# Binding a cystatin domain-containing protein from Brachionus

The site on this Brachionus cystatin domain-containing protein poses a mixed chemical problem. Its helices present acidic and polar side chains, while the neighbouring strands and loops expose aliphatic and aromatic groups alongside lysines. A binder must cover the nonpolar surface without stranding polar groups that would otherwise face water.

Target sequence: MKIQFLIFLSLAALAYGKSQCVQSESHESEQSENLHVGNQKPLSIEELNLDTIIQTALNATHLYNLQDNSTKNYYKLVCIKSGTSQLVAGVIYRLNVTLQKTECLKSDLFGENLESGDDSGLLSMRSLDNIENCKLSTETQDIVLKVLSTPWKKVFYQLV

Starting design, a helical minibinder of 93 residues: NEKFTDFQLQSRAAALLGIAYAMKKQFPGDKEIKKLYKEALEFVEKRAKKNKQFKKALDAFYKTKKNIGEISKKAYLEAKEDLKELFKELKKQ

Structure prediction before any mutation:
Amino acid sequence: MKIQFLIFLSLAALAYGKSQCVQSESHESEQSENLHVGNQKPLSIEELNLDTIIQTALNATHLYNLQDNSTKNYYKLVCIKSGTSQLVAGVIYRLNVTLQKTECLKSDLFGENLESGDDSGLLSMRSLDNIENCKLSTETQDIVLKVLSTPWKKVFYQLV
Amino acid sequence: NEKFTDFQLQSRAAALLGIAYAMKKQFPGDKEIKKLYKEALEFVEKRAKKNKQFKKALDAFYKTKKNIGEISKKAYLEAKEDLKELFKELKKQ
Repeated sequence: MKIQFLIFLSLAALAYGKSQCVQSESHESEQSENLHVGNQKPLSIEELNLDTIIQTALNATHLYNLQDNSTKNYYKLVCIKSGTSQLVAGVIYRLNVTLQKTECLKSDLFGENLESGDDSGLLSMRSLDNIENCKLSTETQDIVLKVLSTPWKKVFYQLV
Repeated sequence: NEKFTDFQLQSRAAALLGIAYAMKKQFPGDKEIKKLYKEALEFVEKRAKKNKQFKKALDAFYKTKKNIGEISKKAYLEAKEDLKELFKELKKQ
């Protein structure tokens, strides 16, 4: 039945990404200051769960993997903890994320040249499915992804 | 002539609305931007009734609207013509 299929997909998404993420403030003094540094605006918890922000983080994670030469393994996005947006000629996002090491090699997923771009440079649904099927190791890392979004341009995302 | 993917459609519509809104708010004397925002919003609202990607874009815009920050004059001048062209391309979809 179509309803049962949709329920199964929702549970799988929760198991692999969104439900394991603690998107919150610390209980400490981080909330005592004005969080707007210059033109940067904090993203609310509601905004961090928008499809556009999740896709931004997924694509920024992918660009990070392509540029990172320190490991051959692909690191999967597992949490968007917090972030900011800044209007420029586009939008700069600064996303605090948790990545988790997969047992998949970047070369196995994307070939020896690590080519993943189409006309837009966006991560495809096939690539996302392949990454989702990777076995996870226990190693995680917390990083800040700084990404420029220019959706009206041919190159949609750039790490900055 | 070229079709946008679902994500391109959603993201470009949301970006059009969000950035046009910021420009309208910061440069209220620009009648061209005021008209662009009004027409873009009406277009996306109509399409959202039957198209999931436009609906998602509209929802994202309204959820972010009150948190949309300032746009600099430099960014405004650089992006204005790109935004007009984006709207033209979206109407072809």

All structures and effects described here are computational predictions, and no binding has been measured. Each mutant is made from, and compared with, the working design, meaning the best obtained up to that point.

## 1. Arg12Ile

Arg12, in the binder's first helix, lies against the target's Pro151 and hydrogen-bonds to its backbone. When Arg12Ile is put into the binder, predicted affinity falls sharply. No reliable complex emerges, and arginine stays. Isoleucine is shorter and has no side-chain donor, so losing the backbone hydrogen bond is a plausible cause.

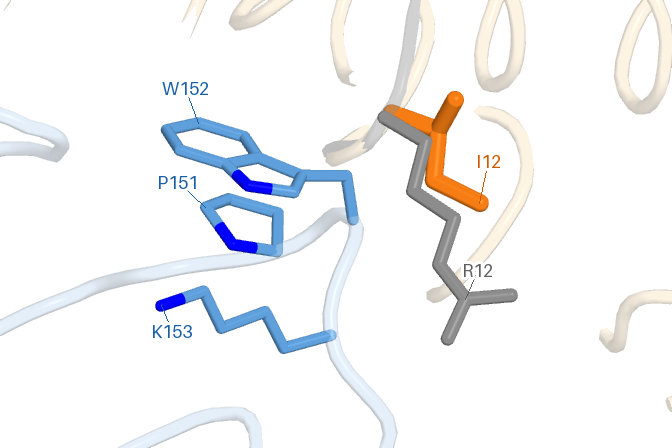
Arg12Ile is laid onto the earlier pose near Pro151, Trp152 and Lys153, with the old side chain gray, the new one orange and target residues blue. Only one of the repeated predictions is pictured each time, with dashes for its possible hydrogen bonds; the text goes by what most predictions agree on, which may be fewer bonds.

## 2. Ile68Leu

Ile68, in a binder loop, only grazes the target's Leu87. The likely effect of Ile68Leu is that binding gets stronger, and this mutant becomes the working design. Leucine makes similarly marginal contact, now with the target's Lys41. The contacts do not explain the gain, though moving the branch away from the backbone may ease the loop's conformation.

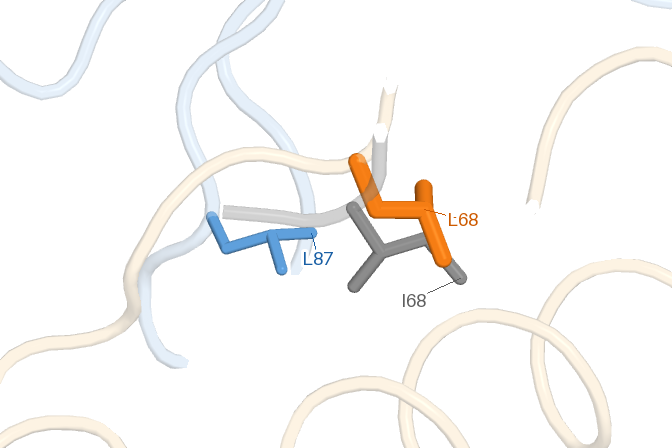
Ile68Leu is shown with the target's Leu87.

## 3. Lys56Trp

Lys56, in the binder's third helix, forms a salt bridge with the target's Asp51. The thing to know about Lys56Trp is that it is predicted to weaken the interaction greatly. The binder finds no dependable placement, and the mutation is dropped. Besides removing the charge, it introduces a large, rigid indole that may not fit beside the target's helix.

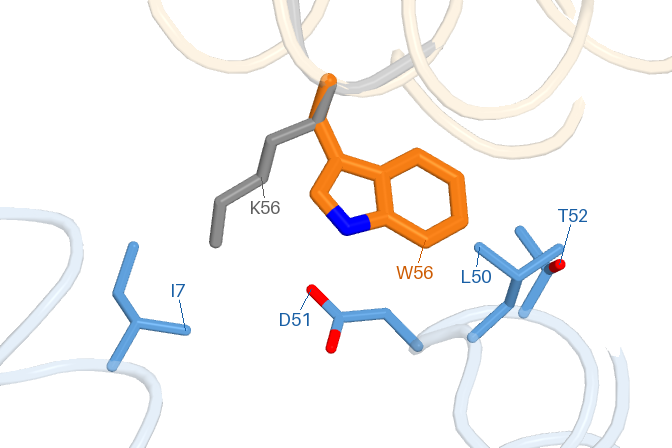
Lys56Trp is laid onto the earlier pose near the target's Leu50, Asp51 and Thr52.

## 4. Ala14Gln

Ala14, in the first helix, has no persistent contact with the target. If the binder is given Ala14Gln, it will likely bind far better, so the mutation joins the working design. Gln14 rests against the target's Thr52 and hydrogen-bonds to it. Elsewhere, binder residues Ile19 and Ile71 gain contact with the target's Leu87 and Val88, respectively. The longer side chain seems to span a gap to a polar partner, helping to seat the binder as a whole.

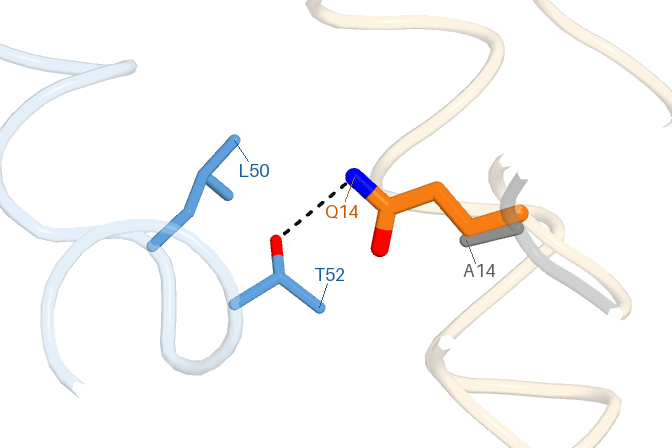
Ala14Gln is shown with the target's Leu50 and Thr52.

## 5. Gln14Asn

Gln14 now supplies both packing and a hydrogen bond to the target's Thr52. In the Gln14Asn variant, predicted recognition of the target is poorer than in the working design, which keeps glutamine. Asn14 makes no lasting contact, and the packing recently gained by binder residues 19 and 71 disappears. Asparagine carries the same amide on a chain shorter by one methylene, which suggests that reach matters here.

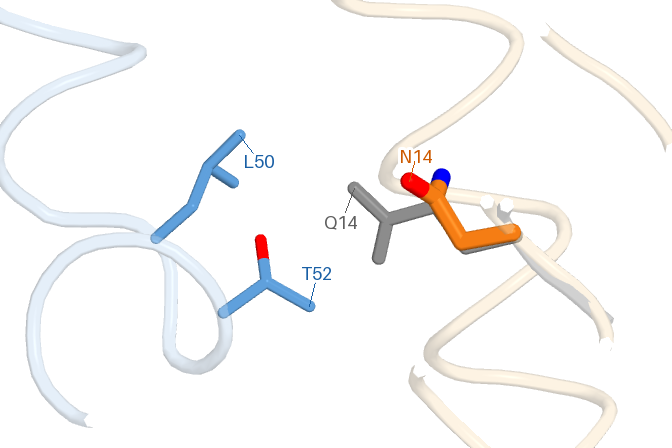
Gln14Asn is shown beside the target's Leu50 and Thr52.

## 6. Ile71Tyr

The binder's loop residue Ile71 sits against the target's Leu87 and Val88. Should Ile71Tyr be adopted, the target is expected to be held much more weakly; isoleucine is therefore retained. Tyrosine keeps both neighbours and even hydrogen-bonds to the Val88 backbone. However, the binder's Ala15 loses the target's Pro151 and Trp152, and its Ile19 loses Leu87. The ring may displace the first helix, at a cost that the added hydrogen bond cannot repay.

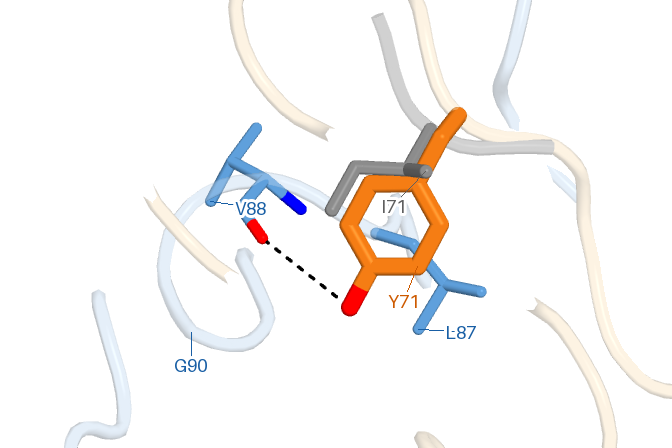
Ile71Tyr is shown with the target's Leu87, Val88 and Gly90.

## 7. Phe7Met

Phe7, early in the first helix, contacts the target's Thr52, Gln55 and Phe156. When Phe7Met is put into the binder, predicted affinity holds about level, and the working design is unchanged. Methionine keeps Thr52 and Gln55 but exchanges Phe156 for Asp51, while several contacts come and go elsewhere. A flexible nonpolar chain can apparently substitute for the aromatic ring.

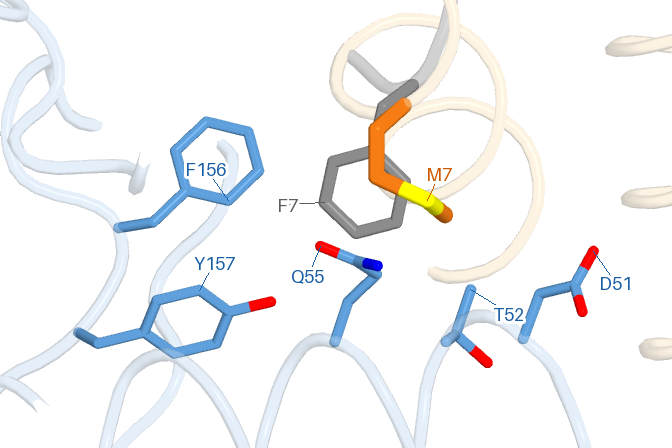
Phe7Met is shown with the target's Asp51, Thr52, Gln55, Phe156 and Tyr157.

## 8. Ala22Ile

Ala22, further along the same helix, just brushes the target's Leu87. The likely effect of Ala22Ile is that binding gets much weaker, and alanine stays. Isoleucine does pack against Leu87, but the binder's Ile19 loses that partner and its Ala15 loses the target's Trp152. Crowding is a possible cause, although Phe7Met sheds the same contacts without penalty, so these losses alone do not explain the result.

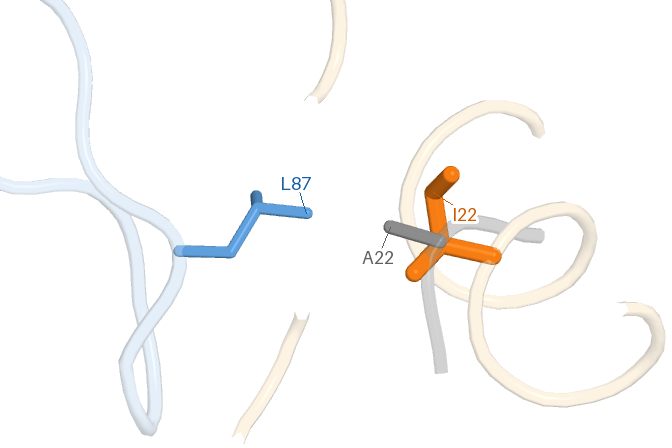
Ala22Ile is shown with the target's Leu87.

## 9. Ala15Val

The methyl group of Ala15, in the first helix, meets the target's Pro151 and Trp152. The thing to know about Ala15Val is that it weakens the modelled interaction, so it is not kept. Valine touches Pro151 but not Trp152, and the binder's Ile19 shifts from the target's Leu87 to Gly90. The space seems sized for alanine, and valine's branching is also less favorable in a helix.

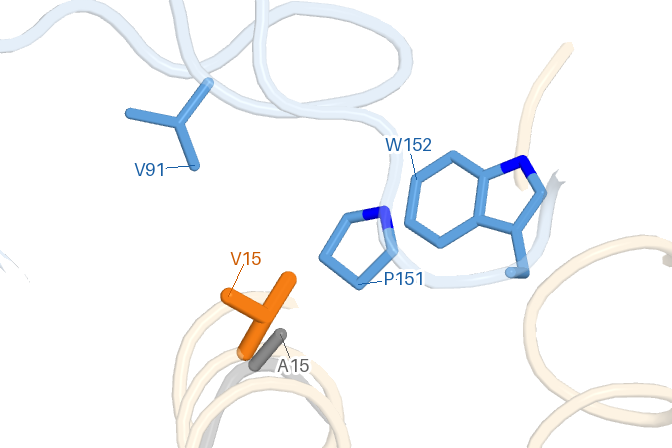
Ala15Val is shown with the target's Val91, Pro151 and Trp152.

## 10. Ser11Lys

Ser11, a helical turn before Ala15, lies against the target's Phe156. If the binder is given Ser11Lys, it will likely bind far worse. No credible bound arrangement is found, and serine remains. A long, charged side chain probably lacks room here, and burying its amino group would carry a desolvation cost.

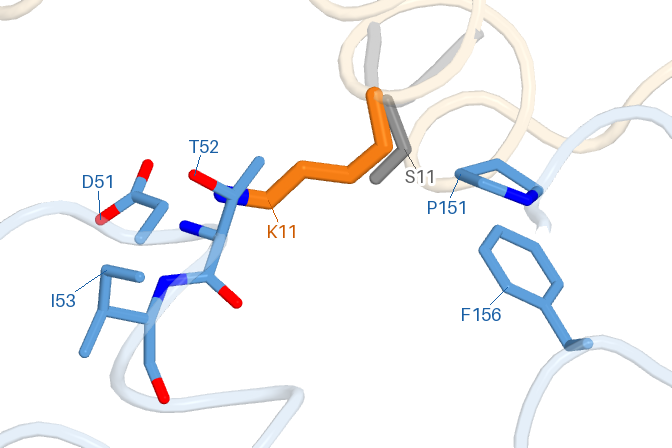
Ser11Lys is laid onto the earlier pose near the target's Asp51, Thr52, Pro151 and Phe156.

## 11. Phe7Asp

The working design still has Phe7 against the target's Thr52, Gln55 and Phe156. In the Phe7Asp variant, predicted recognition is far poorer. The complex cannot be placed with confidence, and the mutation is discarded. Since methionine is tolerated, the likely requirement is nonpolar bulk, which aspartate lacks. Its carboxylate may also be repelled by the target's Asp51.

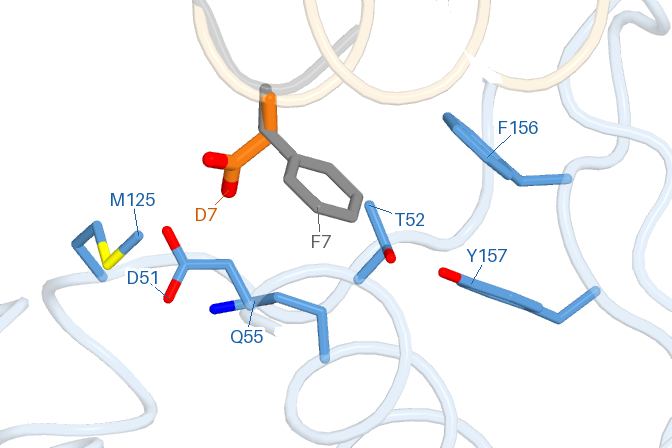
Phe7Asp is laid onto the earlier pose near the target's Asp51, Thr52, Gln55 and Phe156.

## 12. Ile19His

Ile19, in the first helix, contacts the target's Leu87 and Trp152. Should Ile19His be adopted, the target is expected to be held much more tightly, and this mutant becomes the working design. Histidine preserves that packing, extends it to Gly90, and hydrogen-bonds to the backbone of the target's Val88 and Gly90. The binder's Ser11 also gains contact with the target's Pro151. Imidazole appears well matched to this pocket, offering a flat face to the hydrophobic side chains and ring nitrogens to the exposed loop backbone.

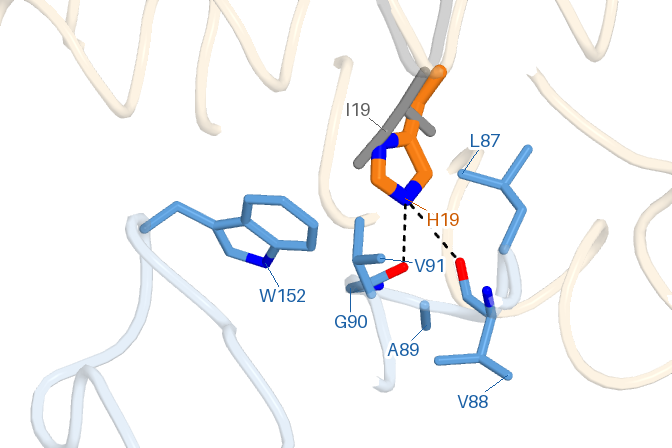
Ile19His is shown with the target's Leu87, Val88, Gly90 and Trp152.

## 13. Lys56Asp

Lys56 remains paired with the target's Asp51. When Lys56Asp is put into the binder, predicted affinity is essentially unchanged, and lysine is left in place. Asp56 has no stable contact with the target. The salt bridge thus appears dispensable, perhaps because water competes for both charges. The earlier penalty for tryptophan is more plausibly due to its bulk than to the lost charge.

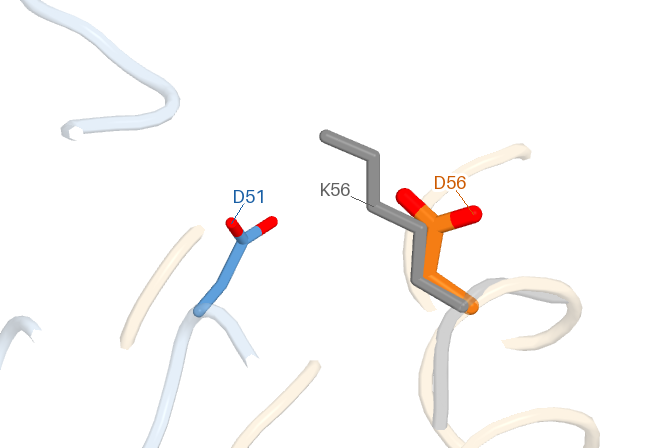
Lys56Asp is shown with the target's Asp51.

## 14. Leu86Ala

Leu86, in the binder's fourth helix, leans on the target's Trp152. The likely effect of Leu86Ala is that binding gets neither stronger nor weaker, so the working design keeps leucine. Alanine still touches Trp152, and the binder's Leu83 now does too. This neighbouring side chain may compensate for the lost volume.

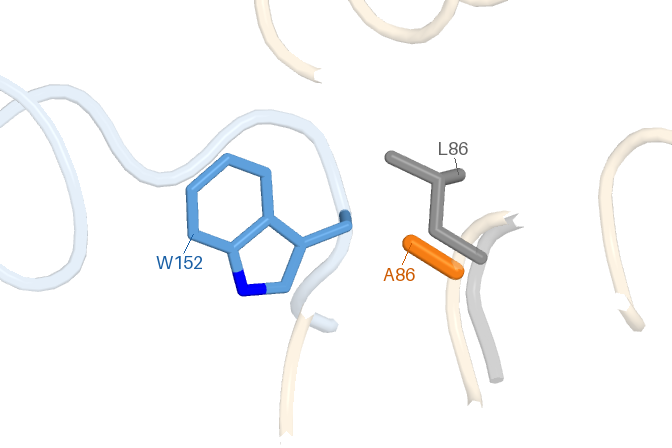
Leu86Ala is shown with the target's Trp152.

## 15. Glu78Lys

Glu78, also in the fourth helix, packs against the target's Ala89 and forms a salt bridge with its Lys153. The thing to know about Glu78Lys is that it leaves the predicted interaction much as it was, and it is not carried forward. Lysine maintains the Ala89 contact while bringing a positive charge close to Lys153. Flexible, solvated side chains may soften that repulsion, with the aliphatic portion of either residue supplying the packing.

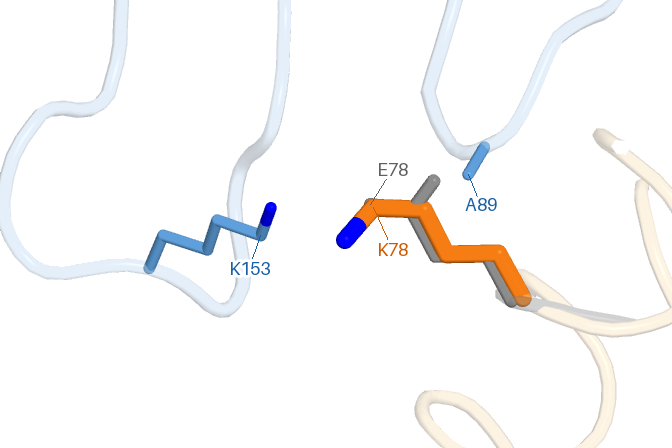
Glu78Lys is shown with the target's Ala89 and Lys153.

## What the target asks of a binder

The best design overall carries Ile68Leu + Ala14Gln + Ile19His. Its interface is modelled with confidence, and it is predicted to bind far better than the starting design.

Final sequence: NEKFTDFQLQSRAQALLGHAYAMKKQFPGDKEIKKLYKEALEFVEKRAKKNKQFKKALDAFYKTKKNLGEISKKAYLEAKEDLKELFKELKKQ

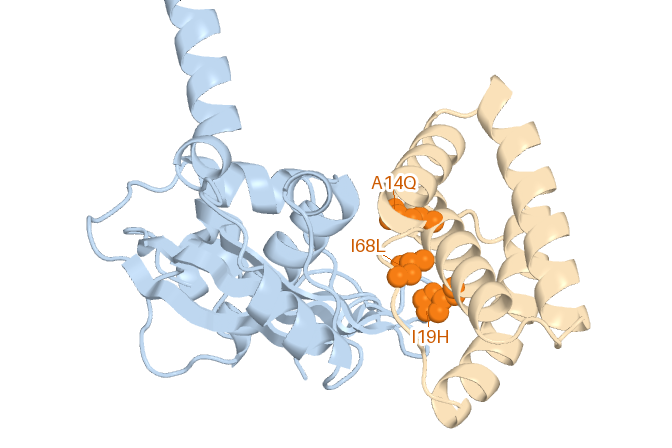
The final complex shows the target in pale blue, the binder in pale orange and side chains that differ from the start as orange spheres.

The predictions favor an interface carried mainly by the binder's first helix. Position 7 needs nonpolar bulk, either phenylalanine or methionine, near the target's Thr52 and Gln55. Arg12 and His19 hydrogen-bond to the target's loop backbone, at Pro151 and at Val88 and Gly90 respectively, while Gln14 has the length to reach Thr52. Between and beside these anchors, small residues are preferred: Ser11, Ala15 and Ala22.

In the binder's loop, the predictions favor isoleucine over tyrosine at position 71, against the target's Leu87 and Val88, and leucine at position 68 for reasons that remain unclear. The salt bridges from binder positions 56 and 78 each tolerate charge reversal, and position 86 accepts alanine.

The changes predicted to hurt are added bulk at positions 11, 15, 22, 56 and 71, aspartate at 7, isoleucine at 12 and a shorter amide at 14. Overall, the models favor polar groups that reach a partner while leaving the surrounding packing intact.